The target is an alpha/beta fold hydrolase from Bacilli.

Target sequence: MKIQTDYLTAPNLFLKGKKNKFAYREMGEKKGIPLVLLTHLSATLDNWDPLLINTLAENHWVIVFDNVGVGLSDGKVPKTIEEMADGALEFIHGLNVEQVDLLG

Starting minibinder: NSLNMAVILFRSEGGKIRPLIRDVDSPEELEEVVSRFQKGEDAIEIDEDDDSLTEKVVNKLSKFPSSKNKSKEEIEEIAEIIVIIAKRVN

Here is the predicted structure of the unmutated complex.
Amino acid sequence: MKIQTDYLTAPNLFLKGKKNKFAYREMGEKKGIPLVLLTHLSATLDNWDPLLINTLAENHWVIVFDNVGVGLSDGKVPKTIEEMADGALEFIHGLNVEQVDLLG
Amino acid sequence: NSLNMAVILFRSEGGKIRPLIRDVDSPEELEEVVSRFQKGEDAIEIDEDDDSLTEKVVNKLSKFPSSKNKSKEEIEEIAEIIVIIAKRVN
């Protein structure tokens, strides 16, 4: 089932993890194992190349998100690698899916 | 067609991690890599608690031309974050 293939016009969605509220977008066909894109520390969900995301979304369920403390997500910008990983893990667990494929 | 990036794909299941590390030159090449990965075509699985995984990722990333503009410390940080996530996502 297709939800949206155009990254630039996809709506900003929100989910609540255990500690933080996250902004994200999803594109493509909402079935199977989602492809979750991991961003660098200060990047936001809207900093991806639209051609790259739209190409992936033609055949995959693609998810991009704002990590803790950046963009439209809440919380405080992590100071350590462990804290940044914990924020991403919180988001992923909040998706309530059985598996993810991670792209970084 | 001007994309030149190293990418890391992971799937974690059943106490195993399935990494794939590639250097891609286009969005179409990346999509093809992801498609083959999701079909299970890369067959390599590593125990979730393998302490050498970060080192293996760093070594592979460092050899790609697209990584030449990054410092060793940047590559190590990227690899460490991704490996931590992969080990704990399940």
């Amino acid at each position: 089932m297709k939800i949206q293939t155009d990254y630039l016009t996809a709506p900003n969605l929100f989910l609540k993890g255990k500690k933080n509220k996250f902004a994200y977008r999803e594109m493509g066909e909402k079935k199977g194992i989602p492809l979750v894109l991991l961003t660098h520390l200060s990047a936001t969900l809207d900093n991806w190349d639209p051609l790259l995301i739209n190409t992936l979304a033609e055949n995959h369920w693609v998810i991009v998100f704002d990590n803790v403390g950046v963009g439209l997500s809440d919380g405080k910008v992590p100071k350590t690698i462990e804290e940044m990983a914990d924020g991403a893990l919180e988001f992923i667990h909040g998706l309530n899916v059985e598996q993810v494929d991670l792209l970084g | 067609n001007s994309l030149n990036m190293a990418v890391i794909l992971f799937r974690s299941e059943g106490g195993k991690i399935r990494p794939l590390i590639r250097d891609v030159d286009s969005p179409e090449e990346l999509e093809e890599v992801v498609s083959r990965f999701q079909k299970g075509e890369d067959a390599i699985e590593i125990d979730e608690d393998d302490d050498s995984l970060t080192e293996k990722v760093v070594n592979k990333l460092s050899k790609f031309p697209s990584s030449k503009n990054k410092s060793k410390e940047e590559i190590e940080e990227i690899a460490e974050i991704i490996v931590i996530i992969a080990k704990r996502v399940n």

All structures and outcomes here are a model's predictions, untested by experiment.

Problem 1. The starting design is the first parent. What does Arg11→His/Arg88→Ile do to it?

Solution. The variant is predicted to bind worse. On the binder's first strand, Arg11 forms a salt bridge with target Asp101, which histidine reduces to a hydrogen bond. On its third helix, Ile88 still touches target Leu89 but cannot pair with Glu82 and Asp86. Both replacements remove positive charge beside acidic groups, a plausible cost.

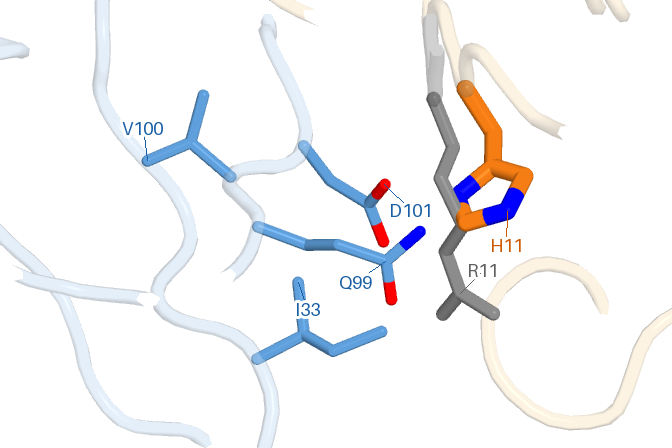
Arg11→His near target Ile33 and Asp101, with the old side chain gray, the new one orange and target residues blue. Each close-up shows one of several predicted models, with close polar atoms joined by dashes; the text counts only contacts that most of the models share.

Problem 2. How does Phe10→Leu/Ile84→Tyr compare with the same parent?

Solution. It is predicted to bind better and becomes the parent. In the third helix, Ile84 reaches only target Ala85, whereas tyrosine also lies against Glu82, Asp86 and Leu89 and hydrogen-bonds to Asp86. Binder Leu10 keeps the backbone bond to target Leu102 but loses the packing, and binder Arg88 loses its salt bridges. The broad ring with its polar tip may outweigh these losses, though neither replacement is tested alone.

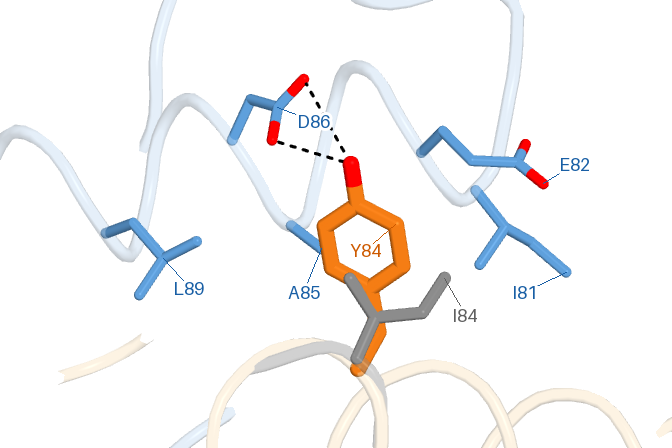
Ile84→Tyr beside target Glu82, Ala85, Asp86 and Leu89.

Problem 3. What follows from Arg11→Gln/Tyr84→Glu?

Solution. A weaker binder is expected, so the parent stays. Gln11 hydrogen-bonds to target Asp101 without pairing charges, and Glu84 touches only target Ala85. Binder Arg88 regains its bridge to target Asp86, but shedding a positive charge and adding a negative one probably suits these acidic patches poorly.

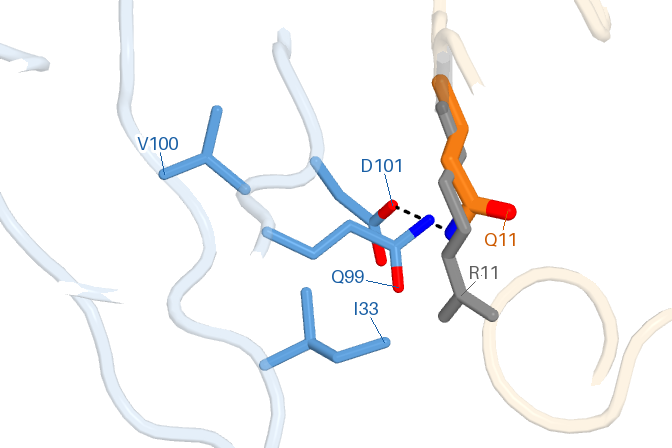
Arg11→Gln near target Gln99 and Asp101.

Problem 4. Near the binder's C-terminus, what is the effect of Arg88→Lys/Val89→Leu?

Solution. Predicted binding is about the same, and the parent is kept. Lysine rests against target Leu89 as arginine does. The binder's new leucine reaches target Leu102 but loses a backbone hydrogen bond to His93, perhaps an even trade.

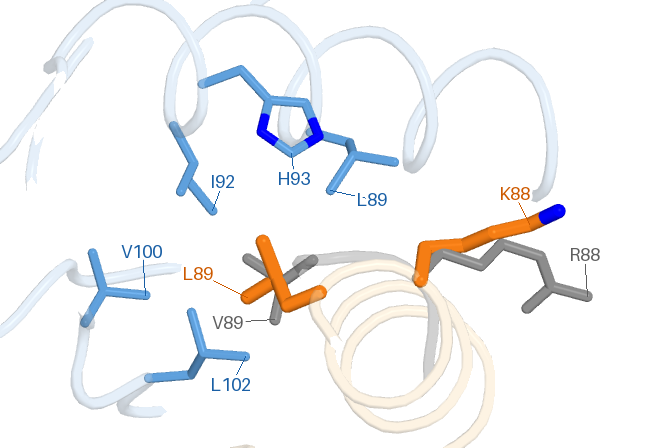
Arg88→Lys/Val89→Leu with target Leu89, Ile92, His93 and Leu102.

Problem 5. How does the parent respond to Leu10→Phe/Phe64→Leu/Ile82→Asp?

Solution. By the model, this variant is more likely to bind, and it becomes the parent. Restored Phe10 again packs against target Leu102. In the third helix, Asp82 exchanges nonpolar contacts with target Leu38 and Leu102 for a hydrogen bond to His40, a natural partner for a carboxylate. Binder Ser12 also gains a backbone bond to target Gln99. Leu64, in a binder loop, has no lasting target contact, but the credit cannot be divided among the three.

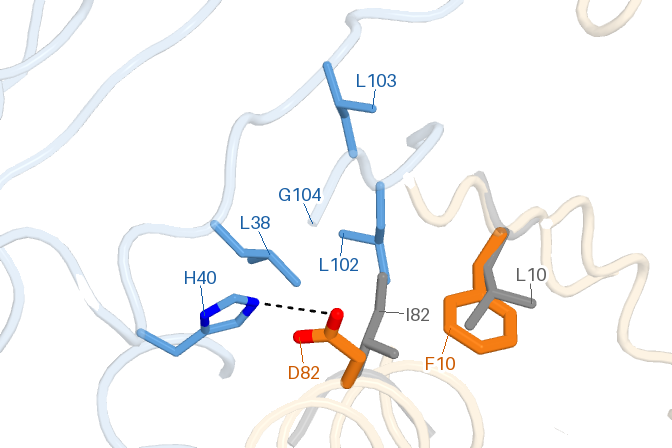
Ile82→Asp/Leu10→Phe near target Leu38, His40 and Leu102.

Problem 6. What does Pro19→Met/Glu28→Lys/Val89→Leu change?

Solution. The design is expected to bind about as well, leaving the parent in place. Binder position 19, on the second strand, makes no steady contact, and position 28, on the first helix, only grazes target Thr55. Leucine again trades the bond to target His93 for contact with Leu102. Binder Asp82 loses its hydrogen bond without evident net cost.

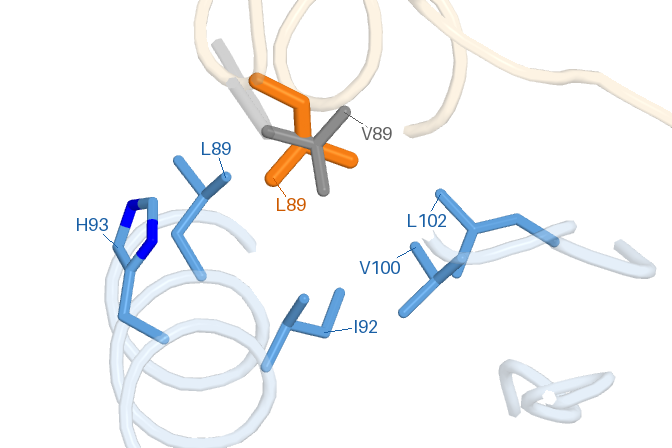
Val89→Leu among target Leu89, Ile92, His93 and Leu102.

Problem 7. How does Arg11→Lys/Asp82→Ser fare?

Solution. It is predicted to bind far worse and is dropped. Lys11 preserves the salt bridge to target Asp101 but loses arginine's packing there and on Gln99. Ser82 no longer bonds to target His40, and binder Ile78 loses that residue too. Charge alone may be insufficient at position 11, although the serine could equally be responsible.

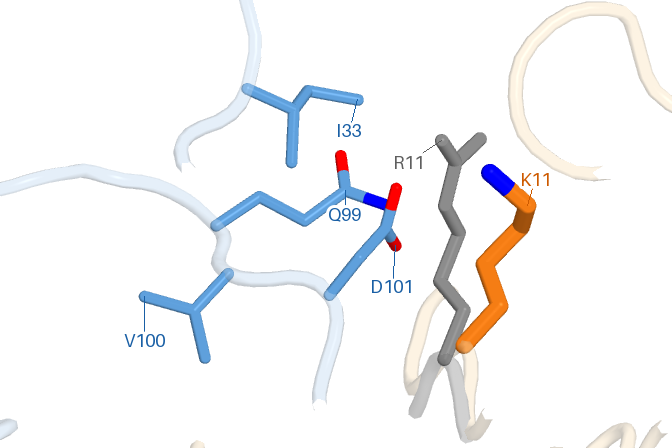
Arg11→Lys beside target Gln99 and Asp101.

Problem 8. What happens with Glu13→Pro/Ile81→Asp?

Solution. The model makes binding much less likely, and the parent stands. Binder Ile81, in the third helix, packs against target His40 and Ile81; aspartate holds neither. Pro13, on the first strand, gains contacts with target Glu98 and Gln99, but the binder shifts and its Ile8 loses a backbone bond to target Gly104. A short, charged side chain probably fits the largely nonpolar site poorly.

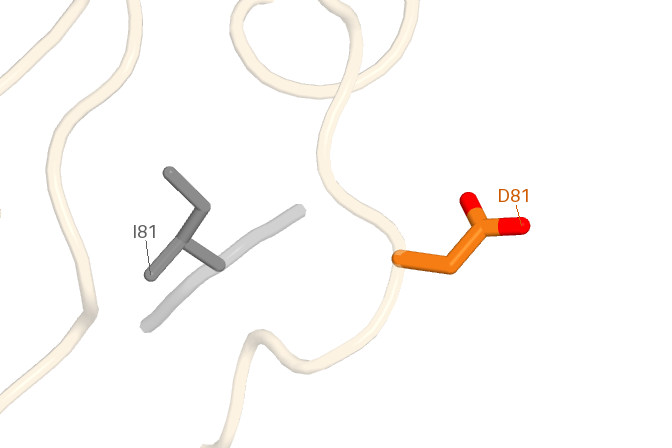
Ile81→Asp, with the old binder laid onto the new pose and no target residue near enough to draw.

Problem 9. Where does Ser26→Asp/Ile81→Lys/Tyr84→Ser leave the design?

Solution. Expected binding is roughly unchanged, so the parent remains. Lys81 lies along target His40 and Met84 and hydrogen-bonds to the backbone of Thr39, suggesting that a charge is tolerated here on a long carbon chain. Ser84 gives up tyrosine's contacts, perhaps offset by the renewed bridge from binder Arg88 to target Asp86. Binder loop residue 26 makes no stable contact either way.

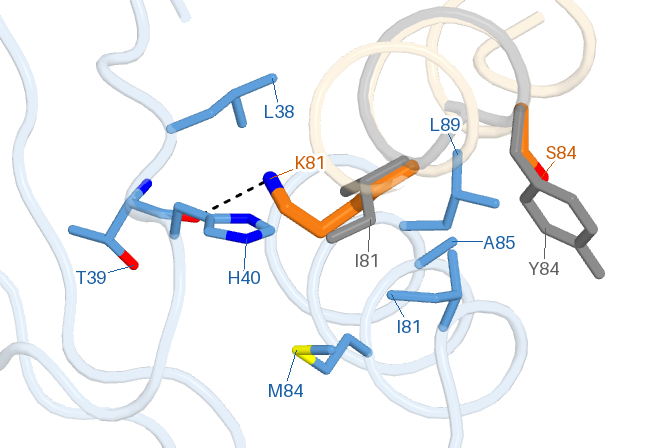
Ile81→Lys/Tyr84→Ser near target Thr39, His40, Met84 and Ala85.

Problem 10. What comes of Phe37→Val/Ile85→Leu/Asn90→Tyr?

Solution. This is expected to be a much weaker binder and is set aside. In the first helix, valine loses Phe37's packing against target Asp101. In the third, Leu85 stays in the target's hydrophobic patch, exchanging Ala85 for Ile92. Terminal Tyr90 loses only glancing contacts with target His93 and Glu98. The missing ring or leucine's different branching may matter, but this round cannot separate them.

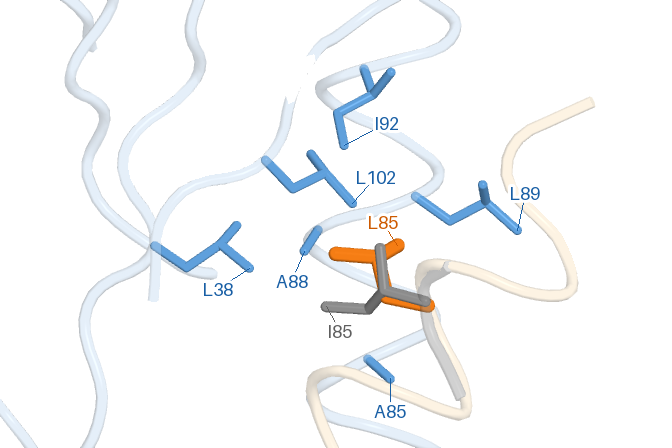
Ile85→Leu among target Leu38, Ala85, Ala88, Leu89, Ile92 and Leu102.

Problem 11. How does Ile81→Tyr/Tyr84→Thr compare?

Solution. By the model it is about as likely to bind, and it is not adopted. Tyr81 keeps target His40 and Ile81, adds Met84 and Ala85, and hydrogen-bonds to Asn67. Thr84 retains only target Ala85, while binder Arg88 bridges to target Asp86. Coverage gained on one helical turn seems to balance coverage lost on the next.

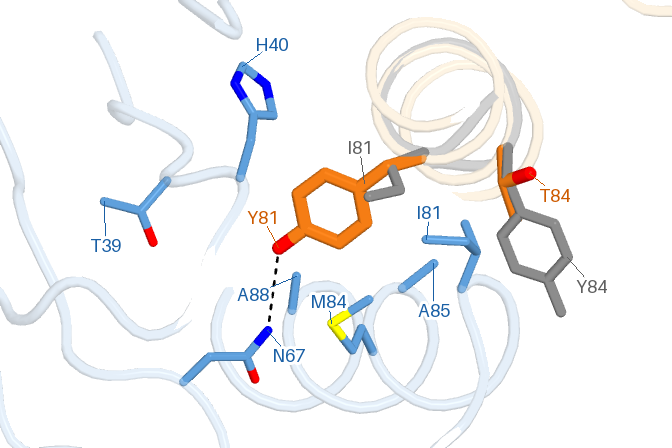
Ile81→Tyr/Tyr84→Thr with target His40, Asn67, Ile81, Met84 and Ala85.

Problem 12. What is the result of Arg11→Phe/Phe37→Arg/Lys70→Ile?

Solution. Far worse binding is predicted, and the parent is retained. Ring and charge swap places around target Asp101: Phe11 packs against it and Arg37 supplies the salt bridge. Binder Gln38, however, loses its bond to that aspartate. Binder loop position 70 has no steady contact before or after. The arrangement of groups around the acid appears to matter as well as their presence.

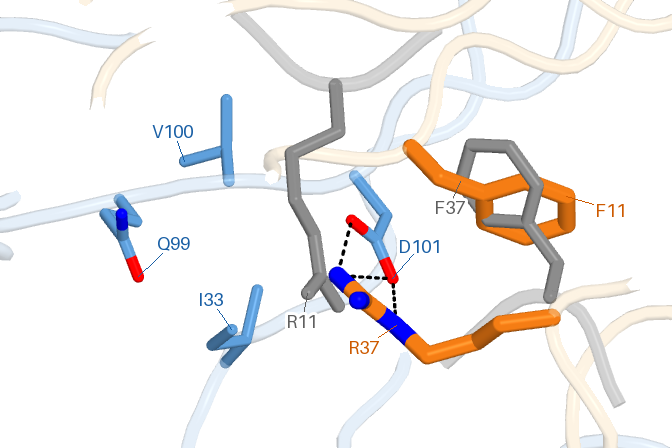
Arg11→Phe/Phe37→Arg near target Ile33, Gln99 and Asp101.

Problem 13. What does Val7→Asp/Ile78→Ser/Ile85→Trp do?

Solution. The variant is far less likely to bind, by the model, and is discarded. It cannot be placed reliably, so its contacts are unknown. In the parent, first-strand Val7 covers target Leu103, third-helix Ile78 meets target His40, and binder Ile85 fills the hydrophobic patch. Making two nonpolar side chains polar while enlarging another plausibly undermines both strand and helix.

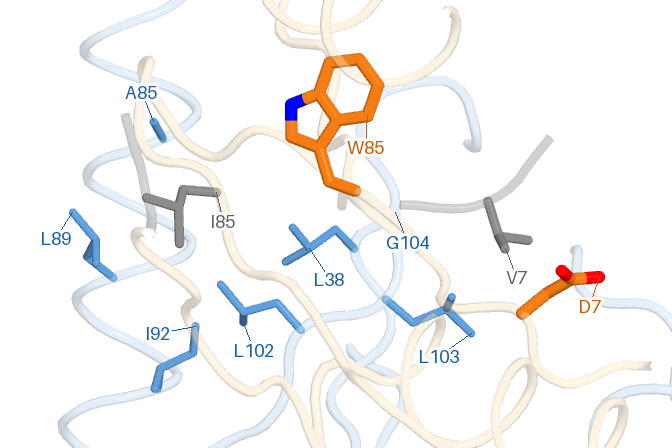
Ile85→Trp/Val7→Asp laid onto the parent's pose, near target Leu38, Leu89, Leu102 and Leu103.

Problem 14. How does the design take Ile8→Val/Phe37→Tyr?

Solution. It is predicted to bind much as before, and the parent carries on. Binder residue 8 bonds to target Gly104 through its backbone, which valine does equally well. Tyr37 keeps an aromatic ring against target Asp101, probably preserving what phenylalanine provides.

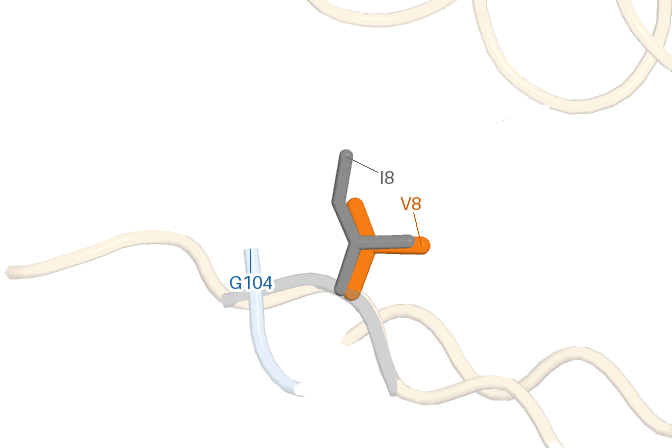
Ile8→Val beside target Gly104.

Problem 15. What follows from Ser12→Tyr/Ser35→Thr/Tyr84→Val?

Solution. A far weaker binder is expected, so nothing is carried forward. Tyr12 keeps the first strand's backbone bond to target Gln99, and Thr35 keeps the first helix's bond to target His60. Val84 touches only target Ala85, and binder Asp82 loses its hydrogen bond. Round 9 tolerates similar losses, so the contacts do not explain the size of this drop.

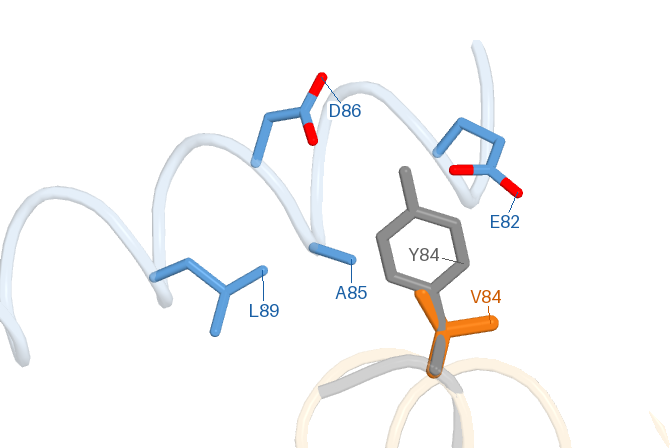
Tyr84→Val near target Glu82, Ala85, Asp86 and Leu89.

Problem 16. How does Gln38→His/Ile85→Trp fare?

Solution. It is predicted to bind worse than the parent, which stays. From the first helix, Gln38 hydrogen-bonds to target His60, Asp101 and the backbone of Ile33; of these bonds, histidine keeps only the one to Asp101. Trp85 spreads to target His40 and Met84 but leaves Leu102, and binder Arg11 loses its packing. The thinner polar network, the bulkier ring or both may be at fault.

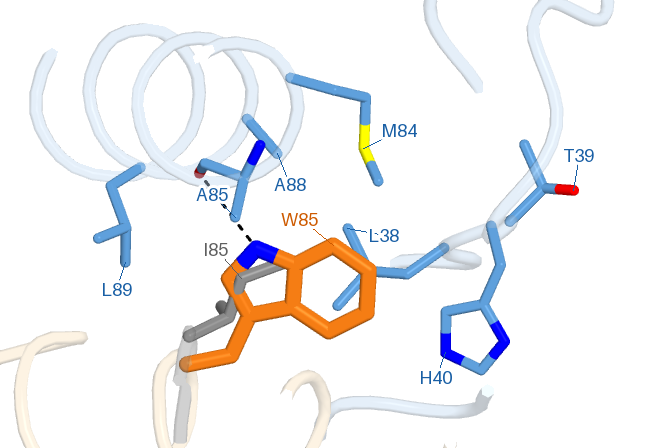
Ile85→Trp among target Leu38, His40, Met84, Ala85 and Leu89.

Problem 17. What is the effect of Arg11→Gln/Lys39→Ser/Val89→Asn?

Solution. Binding becomes much less likely, by the model, and the parent is kept. With no trustworthy placement, only the old contacts offer clues. Gln11 cannot form the salt bridge to target Asp101, and Asn89 puts an amide where valine meets target Leu89 and Ile92. Lys39, in the binder's first helix, has no steady contact to lose.

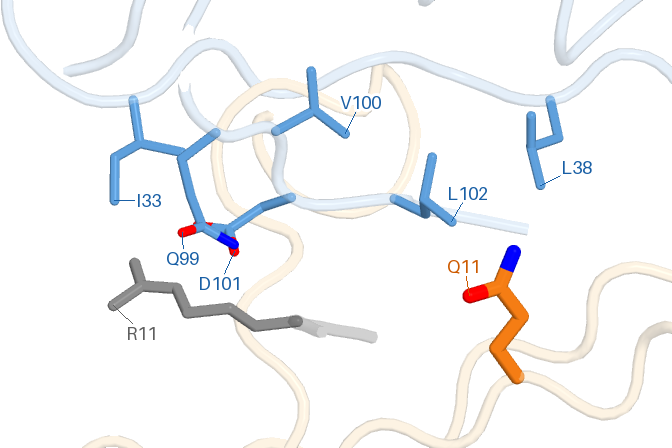
Arg11→Gln laid onto the parent's pose, near target Ile33, Gln99 and Asp101.

Problem 18. What happens with Leu9→Gln/Val89→Asn?

Solution. The variant is predicted to bind far worse and is not kept. The model finds no dependable arrangement for the complex. In the parent, Leu9 on the first strand sits against target Leu103, and binder Val89 against target Leu89 and Ile92. Burying amides there would probably cost them their bonds to water with little in return.

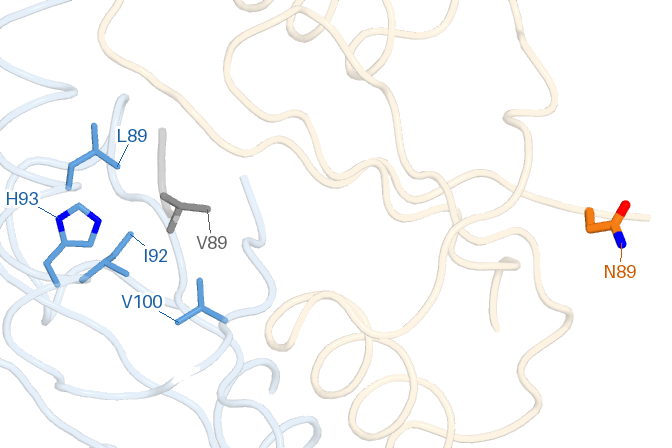
Val89→Asn laid onto the parent's pose, near target Leu89, Ile92 and His93.

The best design comes from round 5 and is predicted to bind far better than the start, with a confidently modelled interface. It carries Phe64→Leu/Ile82→Asp/Ile84→Tyr, position 10 having returned to phenylalanine.

Final sequence: NSLNMAVILFRSEGGKIRPLIRDVDSPEELEEVVSRFQKGEDAIEIDEDDDSLTEKVVNKLSKLPSSKNKSKEEIEEIAEIDVYIAKRVN

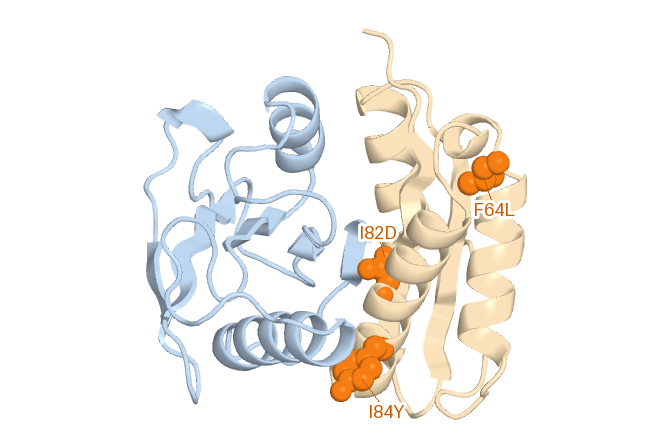
The final complex, with the target pale blue, the binder pale orange and side chains that differ from the start as orange spheres.

The predictions favor a binder strand that pairs its backbone with target Leu102 and Gly104, while nonpolar residues at binder positions 7 and 9 cover target Leu103. Around target Asp101, they favor arginine at binder position 11, an aromatic ring at 37 and glutamine at 38. The binder's Pro27, Leu30, Glu31 and Val34 also carry the interface, mainly along target Leu51 to His60, but are never varied.

Along the binder's third helix and tail, the model prefers isoleucine at 85, valine or leucine at 89, and a side chain with enough carbon to pack at 81, such as isoleucine, lysine or tyrosine. Binder Asp82 and Tyr84 each accompany a predicted gain, though smaller residues at 84 are tolerated when position 81 reaches further. Since every replacement comes with others, the cautions are inferences: avoid polar groups at binder positions 7, 9 and 89, a short acid at 81, a reshaped side chain at 85, and rearranging the partners of target Asp101.